# Mutating a minibinder against peptidase C26

Target, peptidase C26 from Bifidobacterium (possibly a single domain): MLSPERDRMESILLPAVMAWDKPILGICRGIQFINAALRGTLWQDLPSQHPSDIEHHMNPPYDAFGHNVSLVPGTPLASLFAGQTEIAVNSYHHQAVREPAAGLEVMAVAPDGVIEALYRPASHFLWAVQWHPEFLYKVDPRSQAIFDAFVGSCR

Starting design, a 90-residue minibinder: RRRFFVIIFAFDPDDDDFDEIKEAKLDLILELMKKIEERDDEDGEKSPHKISLDEVKKRYERSVDEAEKNNRKLGASDKVVDVFVFPDDD

In silico complex, binder last:
């Protein structure tokens, strides 16, 4: 049996904080959770279901870049990095967003088509990224800018 | 007025990188709390209900412990989600 308190948090808390329109940032598996909770779909195993020359599960060091992502024009992430069409990210995952849930829009895509960032236009701030900016932000101003945008939304 | 936010992580305790991911996430949470407090101080806003960094660490460790227990009950394929809600500081 699942923990009743955790089931309540996962199945009740996310809809509640979305209804309150509070800032939400999903990181790594957080993008997958948000998408699935809103009835989107996932690639369950990238190596077998979406074979690619891009390594989505790197070896250390964790603060190294693994591949670029293309920023989707017109989205908040693209606006954050005006003048850039790509940014470099790290990667430590075997699952990924397949079909974005209704109401979520793509902000970033890897060269092999893997979705790397989503946002919810109807929310004050609901962003999610597949990479790990928490390993990068001390050495990467772009990762820091994402966290600065999130902090700015907490007003 | 509430200035809480939600960060959604997921853990897999069987992940070879689990300890590194856990520590990086804690470091990030502490940094974000510090940035919010610094911004509030610069804006002249009062924050009478600040959560200590020690209490943030305790909440985080409790959340990780709960996630680990859930993974053992559900198997490694179940999603484990950490949701950190930091209360309004008025």
């Amino acid at each position: 049996m699942l923990s009743p308190e955790r089931d309540r948090m996962e199945s009740i808390l996310l809809p509640a904080v979305m209804a309150w329109d509070k800032p939400i940032l999903g990181i790594c598996r957080g993008i997958q959770f948000i998408n699935a909770a809103l009835r989107g779909t996932l690639w369950q195993d990238l190596p077998s279901q979406h074979p690619s020359d891009i390594e989505h599960h790197m070896n250390p060091p964790y603060d190294a870049f693994g591949h670029n992502v293309s920023l989707v024009p017109g989205t908040p992430l693209a606006s954050l990095f005006a003048g850039q069409t790509e940014i470099a990210v790290n990667s430590y995952h075997h699952q990924a967003v397949r079909e974005p849930a209704a109401g979520l829009e793509v902000m970033a895509v890897a060269p092999d088509g893997v979705i790397e960032a989503l946002y919810r236009p109807a929310s004050h701030f609901l962003w999610a990224v597949q990479w790990h900016p928490e390993f990068l932000y001390k050495v990467d101003p772009r990762s820091q800018a994402i966290f600065d945008a999130f902090v700015g939304s907490c007003r | 007025r509430r200035r809480f936010f939600v960060i959604i992580f997921a853990f897999d305790p069987d992940d070879d990188d689990f300890d590194e991911i856990k520590e990086a996430k804690l470091d990030l949470i502490l940094e974000l709390m510090k940035k919010i407090e610094e911004r509030d101080d610069e804006d002249g806003e009062k924050s009478p209900h600040k959560i200590s960094l020690d209490e943030v660490k305790k909440r985080y460790e409790r959340s990780v412990d709960e996630a680990e227990k859930n993974n053992r009950k559900l198997g490694a394929s179940d999603k484990v989600v950490d949701v950190f809600v930091f209360p309004d500081d008025d």

In the starting model, the binder's first strand paired through its backbone with the target's P23, L25 and I27, and ended near target R29. The binder's first helix ran from the target's Y62 and F135, across F147, F150 and V151, to R155. All structures and outcomes here were computed, and none was measured.

## Step 1: R39→I and N70→E

R39→I with N70→E was predicted to be harmless. In the first helix, R39 had hydrogen-bonded to the backbone of target V151 and C154, but sat near the like-charged R155. Isoleucine removed the bonds and the repulsion while still touching R155, possibly an even trade. E70, in the second helix, found no steady partner. The starting design was kept.

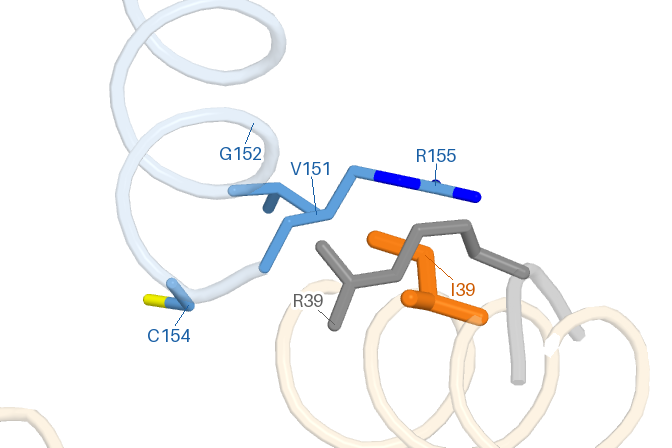
R39→I near target V151, C154 and R155, with the old side chain gray, the new one orange and the target blue. Each close-up shows one of several predicted models, with close polar atoms joined by dashes; only those that persist from model to model count as bonds in the text.

## Step 2: V6→L and I8→W

The calculation was indifferent to V6→L with I8→W, and neither was kept. These larger strand residues lost backbone pairing with target L25 and I27, along with packing against V17, I24, F33 and I34. The contacts do not explain why this cost nothing.

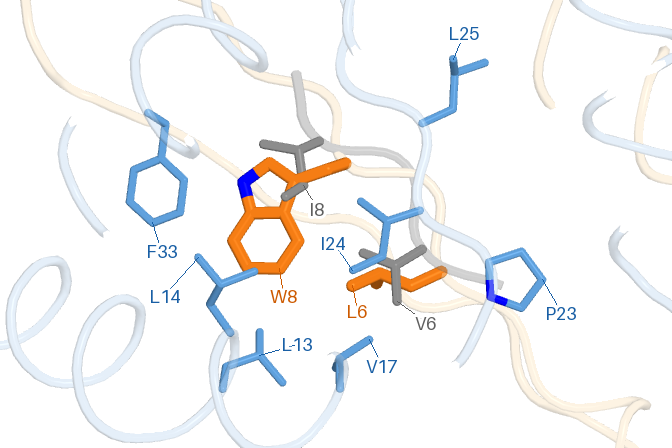
V6→L and I8→W among target V17, I24, L25 and F33.

## Step 3: L32→K

L32→K was strongly disfavored by the calculation, which could no longer place the binder reliably. L32 had reached from the first helix onto target F147 and F150. Burying a charge against these rings probably costs too much in lost hydration.

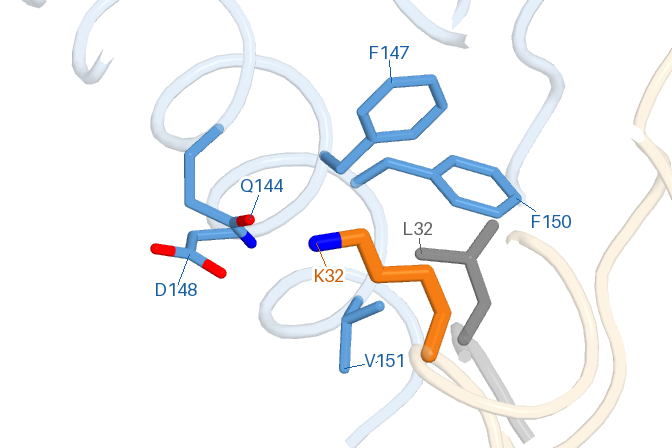
L32→K beside target F147, F150 and V151.

## Step 4: V85→Y

V85→Y was computed to be neutral and was not adopted. In the second strand, V85 had rested on target L13. Tyrosine lost that contact, as did binder V83, suggesting that this patch contributed little.

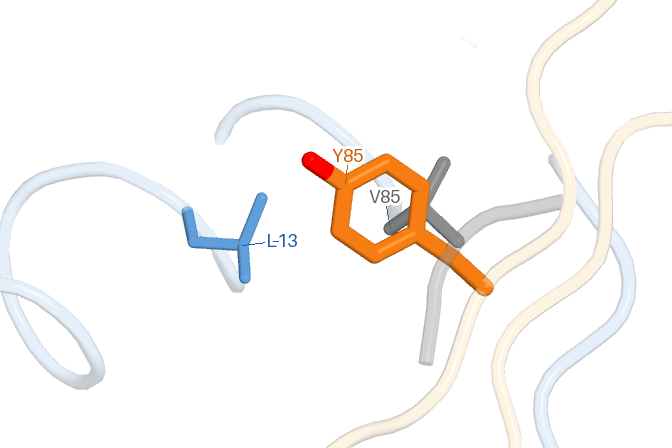
V85→Y near target L13.

## Step 5: D12→E and R39→I

Together, D12→E and R39→I were predicted to destabilize the complex, leaving its arrangement uncertain. Loop residue D12 had formed a salt bridge with target R29, which a longer acid might fit poorly. R39→I had been tolerated in step 1, so suspicion fell on D12→E, though it was not tested alone.

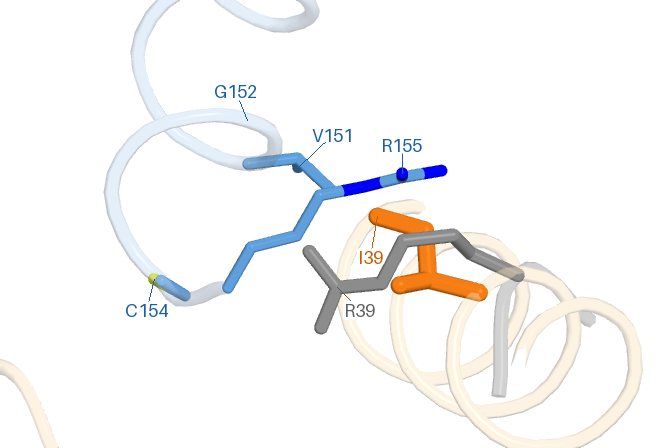
R39→I beside target V151, C154 and R155.

## Step 6: E20→I

E20→I made no appreciable difference to the prediction and was set aside. Early in the first helix, isoleucine kept glutamate's contact with target Y62 and added F135. Packing lost by binder F4 and I8 may have offset that gain.

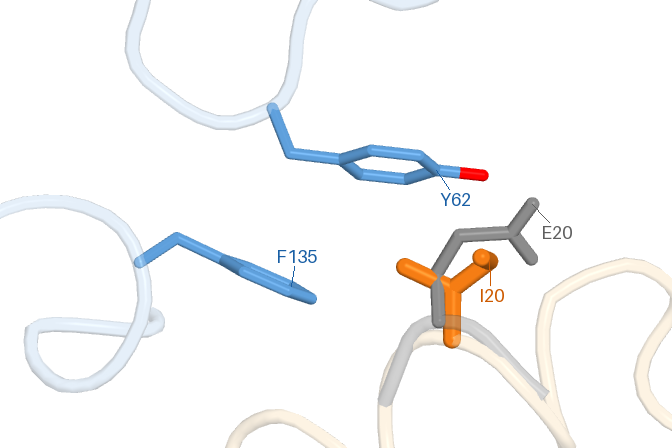
E20→I next to target Y62 and F135.

## Step 7: A10→E and L32→M

A10→E with L32→M was predicted to stabilize the complex, giving the best design so far. At the end of the first strand, alanine had merely touched target R29, whereas glutamate formed a salt bridge with it. Methionine, flexible and nonpolar, retained target F147 and F150 and also reached V151. Either mutation could have supplied the benefit.

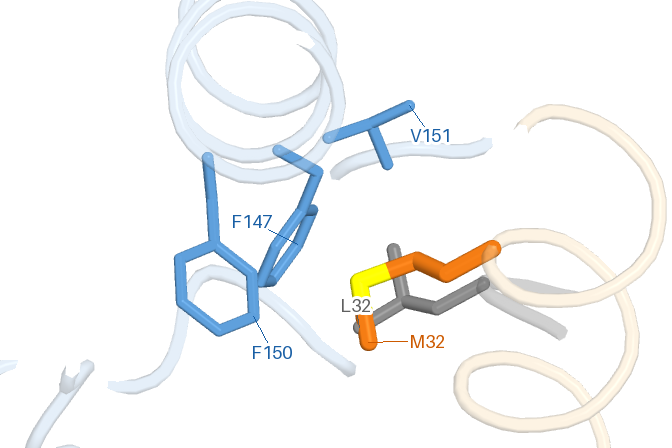
L32→M against target F147, F150 and V151.

## Step 8: D19→E

D19→E was computed to be neutral and was not carried forward. Neither acid at this first-helix position held a steady contact with the target, so the extra length presumably had little to act on.

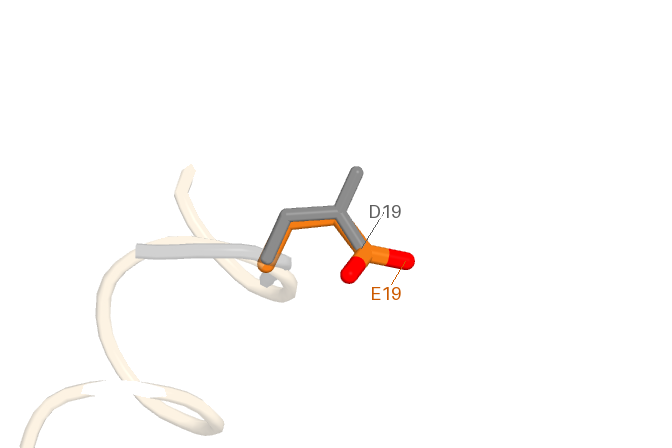
D19→E, with no target residue close enough to draw.

## Step 9: R3→P and E31→R

The calculation favored R3→P with E31→R, and both joined the best design so far. R3, just before the first strand, had touched target C154. Proline instead lay against V17, W20 and K22, while binder R2 reached target W20 and binder F4 met target C154 and R155. In the first helix, R31 packed on target Y137, which glutamate had only grazed. A reseated N-terminus or arginine's affinity for aromatic rings could explain the predicted gain.

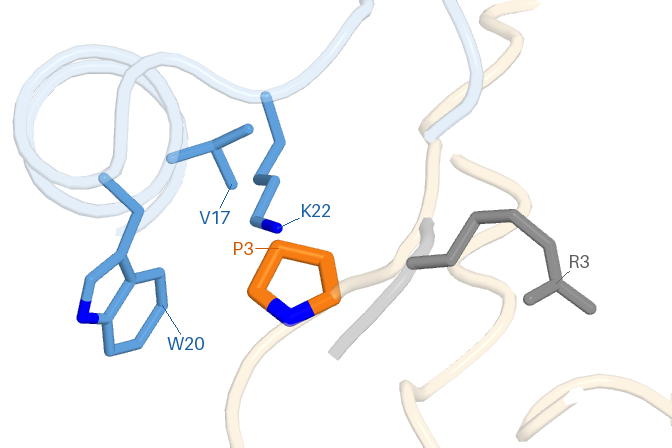
R3→P near target V17, W20 and K22, with the old binder laid onto the new pose.

## Step 10: I7→L and D40→L

I7→L with D40→L was computed to be unfavorable. In the first strand, L7 kept isoleucine's contact with target F150 and added L25. In the first helix, D40 had lacked a steady partner, and leucine only brushed target R155. These contacts did not account for the decline.

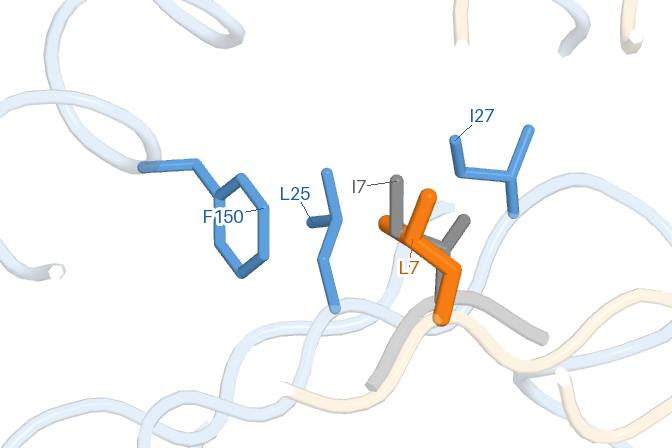
I7→L among target L25, I27 and F150.

## Step 11: I7→L

Alone, I7→L was also predicted to be harmful, although leucine again touched target L25 and F150. Isoleucine branches at its β-carbon and suits strands better, so it may hold this segment in shape for pairing. An added contact need not mean a better design.

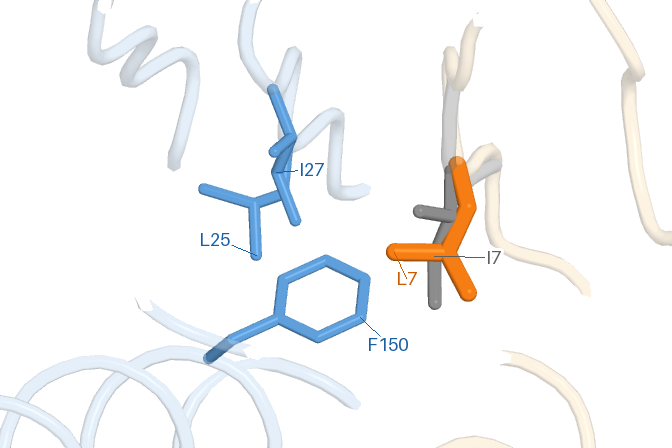
I7→L on its own, beside target L25, I27 and F150.

## Step 12: K25→L and R39→K

K25→L with R39→K was predicted to destabilize the complex severely. In the first helix, leucine lost K25's contact with target E134 and removed a complementary charge. K39 lost arginine's hydrogen bonds to the backbone of target V151 and C154. Those bonds had been dispensable in step 1, so their loss may not be the whole explanation.

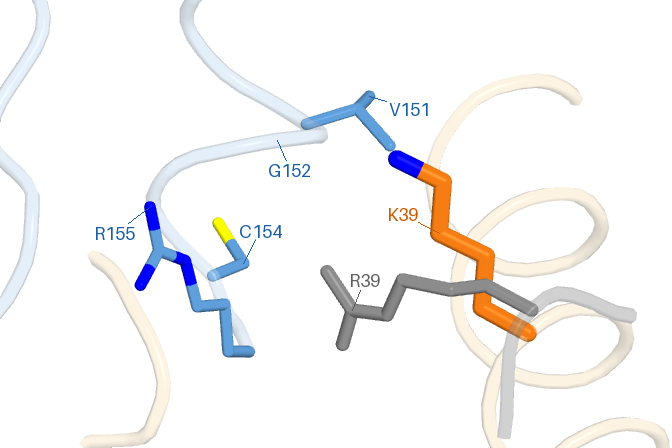
R39→K near target V151, G152 and C154.

## Step 13: R2→P and N70→E

The calculation disfavored R2→P with N70→E. Proline preserved the N-terminal loop's contact with target W20, but placed a rigid residue directly before binder P3. N70 had skimmed target M9, whereas E70 lay against the like-charged target E5. Either stiffening or repulsion might have been responsible.

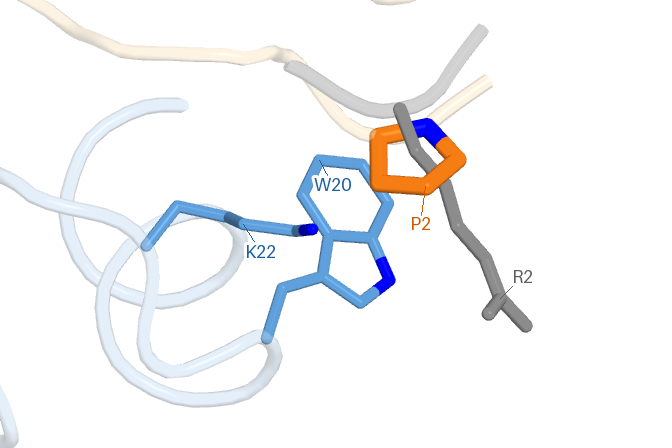
R2→P beside target W20 and K22.

## Step 14: I8→Y

I8→Y was predicted to be harmless, but brought no gain and was not kept. Tyrosine preserved backbone pairing with target L25 and I27 and packing on F33 and I34, exchanging G30 for L14 and I24. This pocket apparently had room for a ring.

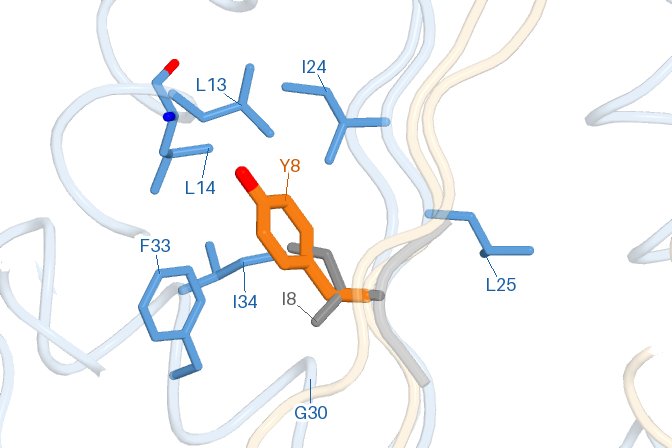
I8→Y among target L14, I24, F33 and I34.

## Step 15: I7→L and V81→N

I7→L with V81→N was computed to be unfavorable. L7 made the same contacts as before. In the second strand, polar asparagine kept valine's contact with target R29 but lost the nonpolar F33. Because I7→L was already disfavored alone, the effect of V81→N remained unclear.

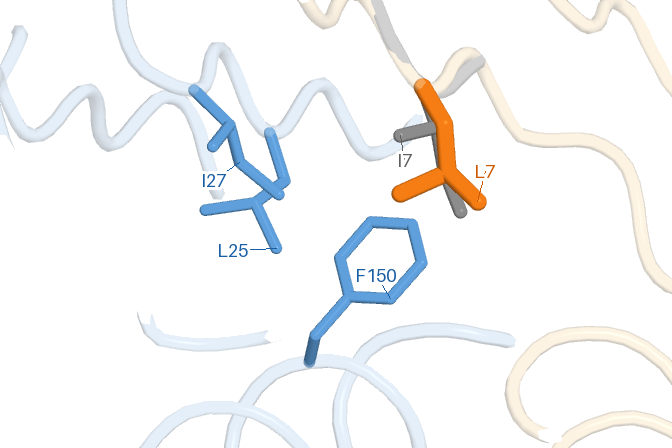
I7→L near target L25, I27 and F150.

## Step 16: N70→E

By itself, N70→E was predicted to be helpful and became part of the best design so far. Where asparagine had hardly touched target M9, glutamate now packed against target R6. Opposite charges may have helped, although no salt bridge appeared. The mutation had brought no gain in steps 1 and 13, where it had other mutations alongside and did not settle against R6.

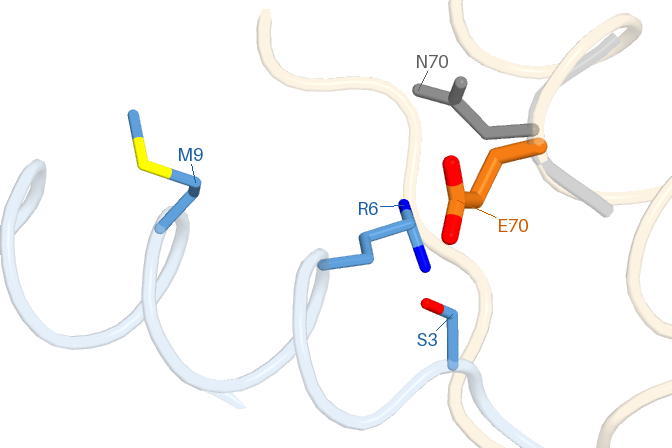
N70→E near target S3, R6 and M9.

## Step 17: R2→P and K79→P

R2→P with K79→P was disfavored by the calculation. P2 still touched target W20 and removed a charge near K22, while P79, in the loop before the second strand, rested on target R29, which lysine had scarcely reached. The contacts offered no clear cause. R2→P had also featured in the decline of step 13, making it the likelier source.

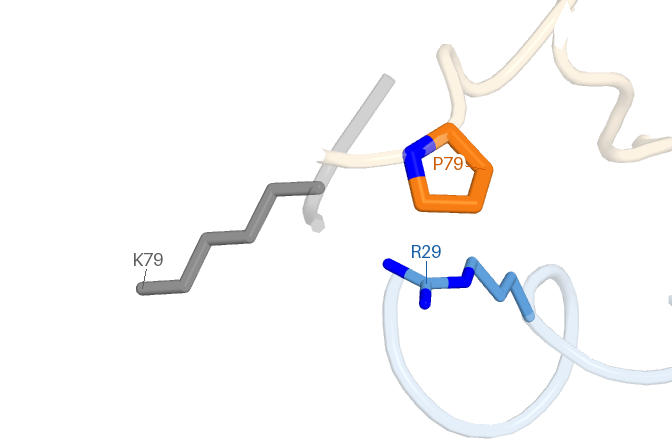
K79→P beside target R29, with the old binder laid onto the new pose.

## Step 18: F9→V

F9→V was predicted to be very harmful. Valine still touched target I27 from the first strand, but binder I8, E10 and V81 lost contacts with target G30, C28 and R29, respectively. The large ring probably filled space that kept this region seated.

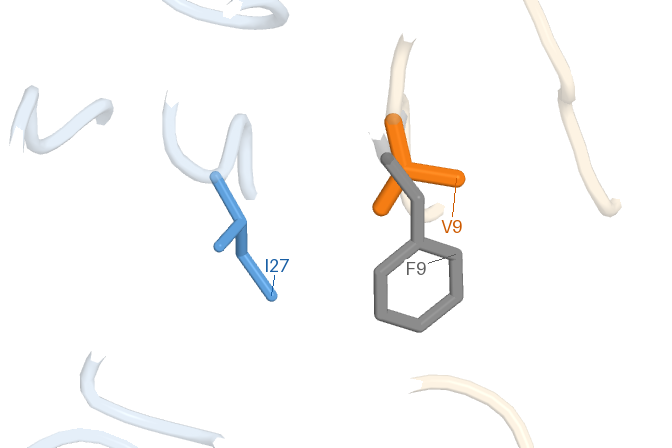
F9→V against target I27.

## The final design

The best design overall came from step 16 and carried R3→P, A10→E, E31→R, L32→M and N70→E. The calculation favored it far above the start and modelled its interface with confidence.

Final sequence: RRPFFVIIFEFDPDDDDFDEIKEAKLDLILRMMKKIEERDDEDGEKSPHKISLDEVKKRYERSVDEAEKENRKLGASDKVVDVFVFPDDD

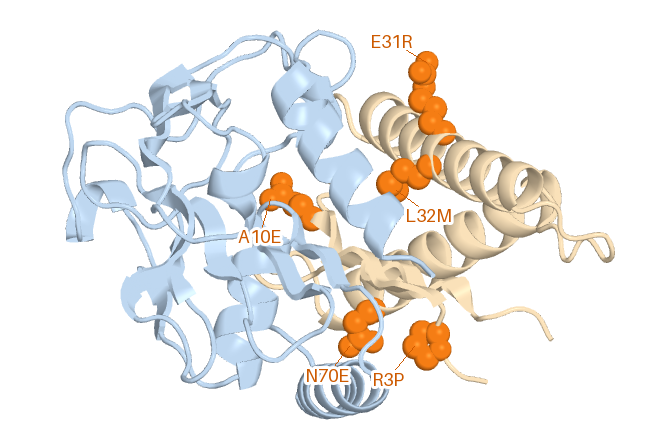
The final complex, with the target pale blue, the binder pale orange and the mutated side chains as orange spheres.

## What this target wants from a binder

The predictions favor a strand that pairs with the target's P23, L25 and I27, with isoleucine at binder position 7 and a large ring at 9. Position 8 accepts isoleucine or tyrosine. Alongside it, they favor a helix presenting nonpolar residues, L28 and M32, to the target's aromatic patch around F147.

At the edges, they favor glutamate at binder position 70, beside target R6. Two pairs were favored only as pairs: binder E10, bridging to target R29, with M32; and binder P3, on target W20, with R31, on target Y137.

The clearest things to avoid, by these predictions, are lysine at binder position 32, valine at 9 and leucine at 7. Proline at 2, glutamate at 12, and K25→L with R39→K also warrant caution, although each was disfavored only in combination.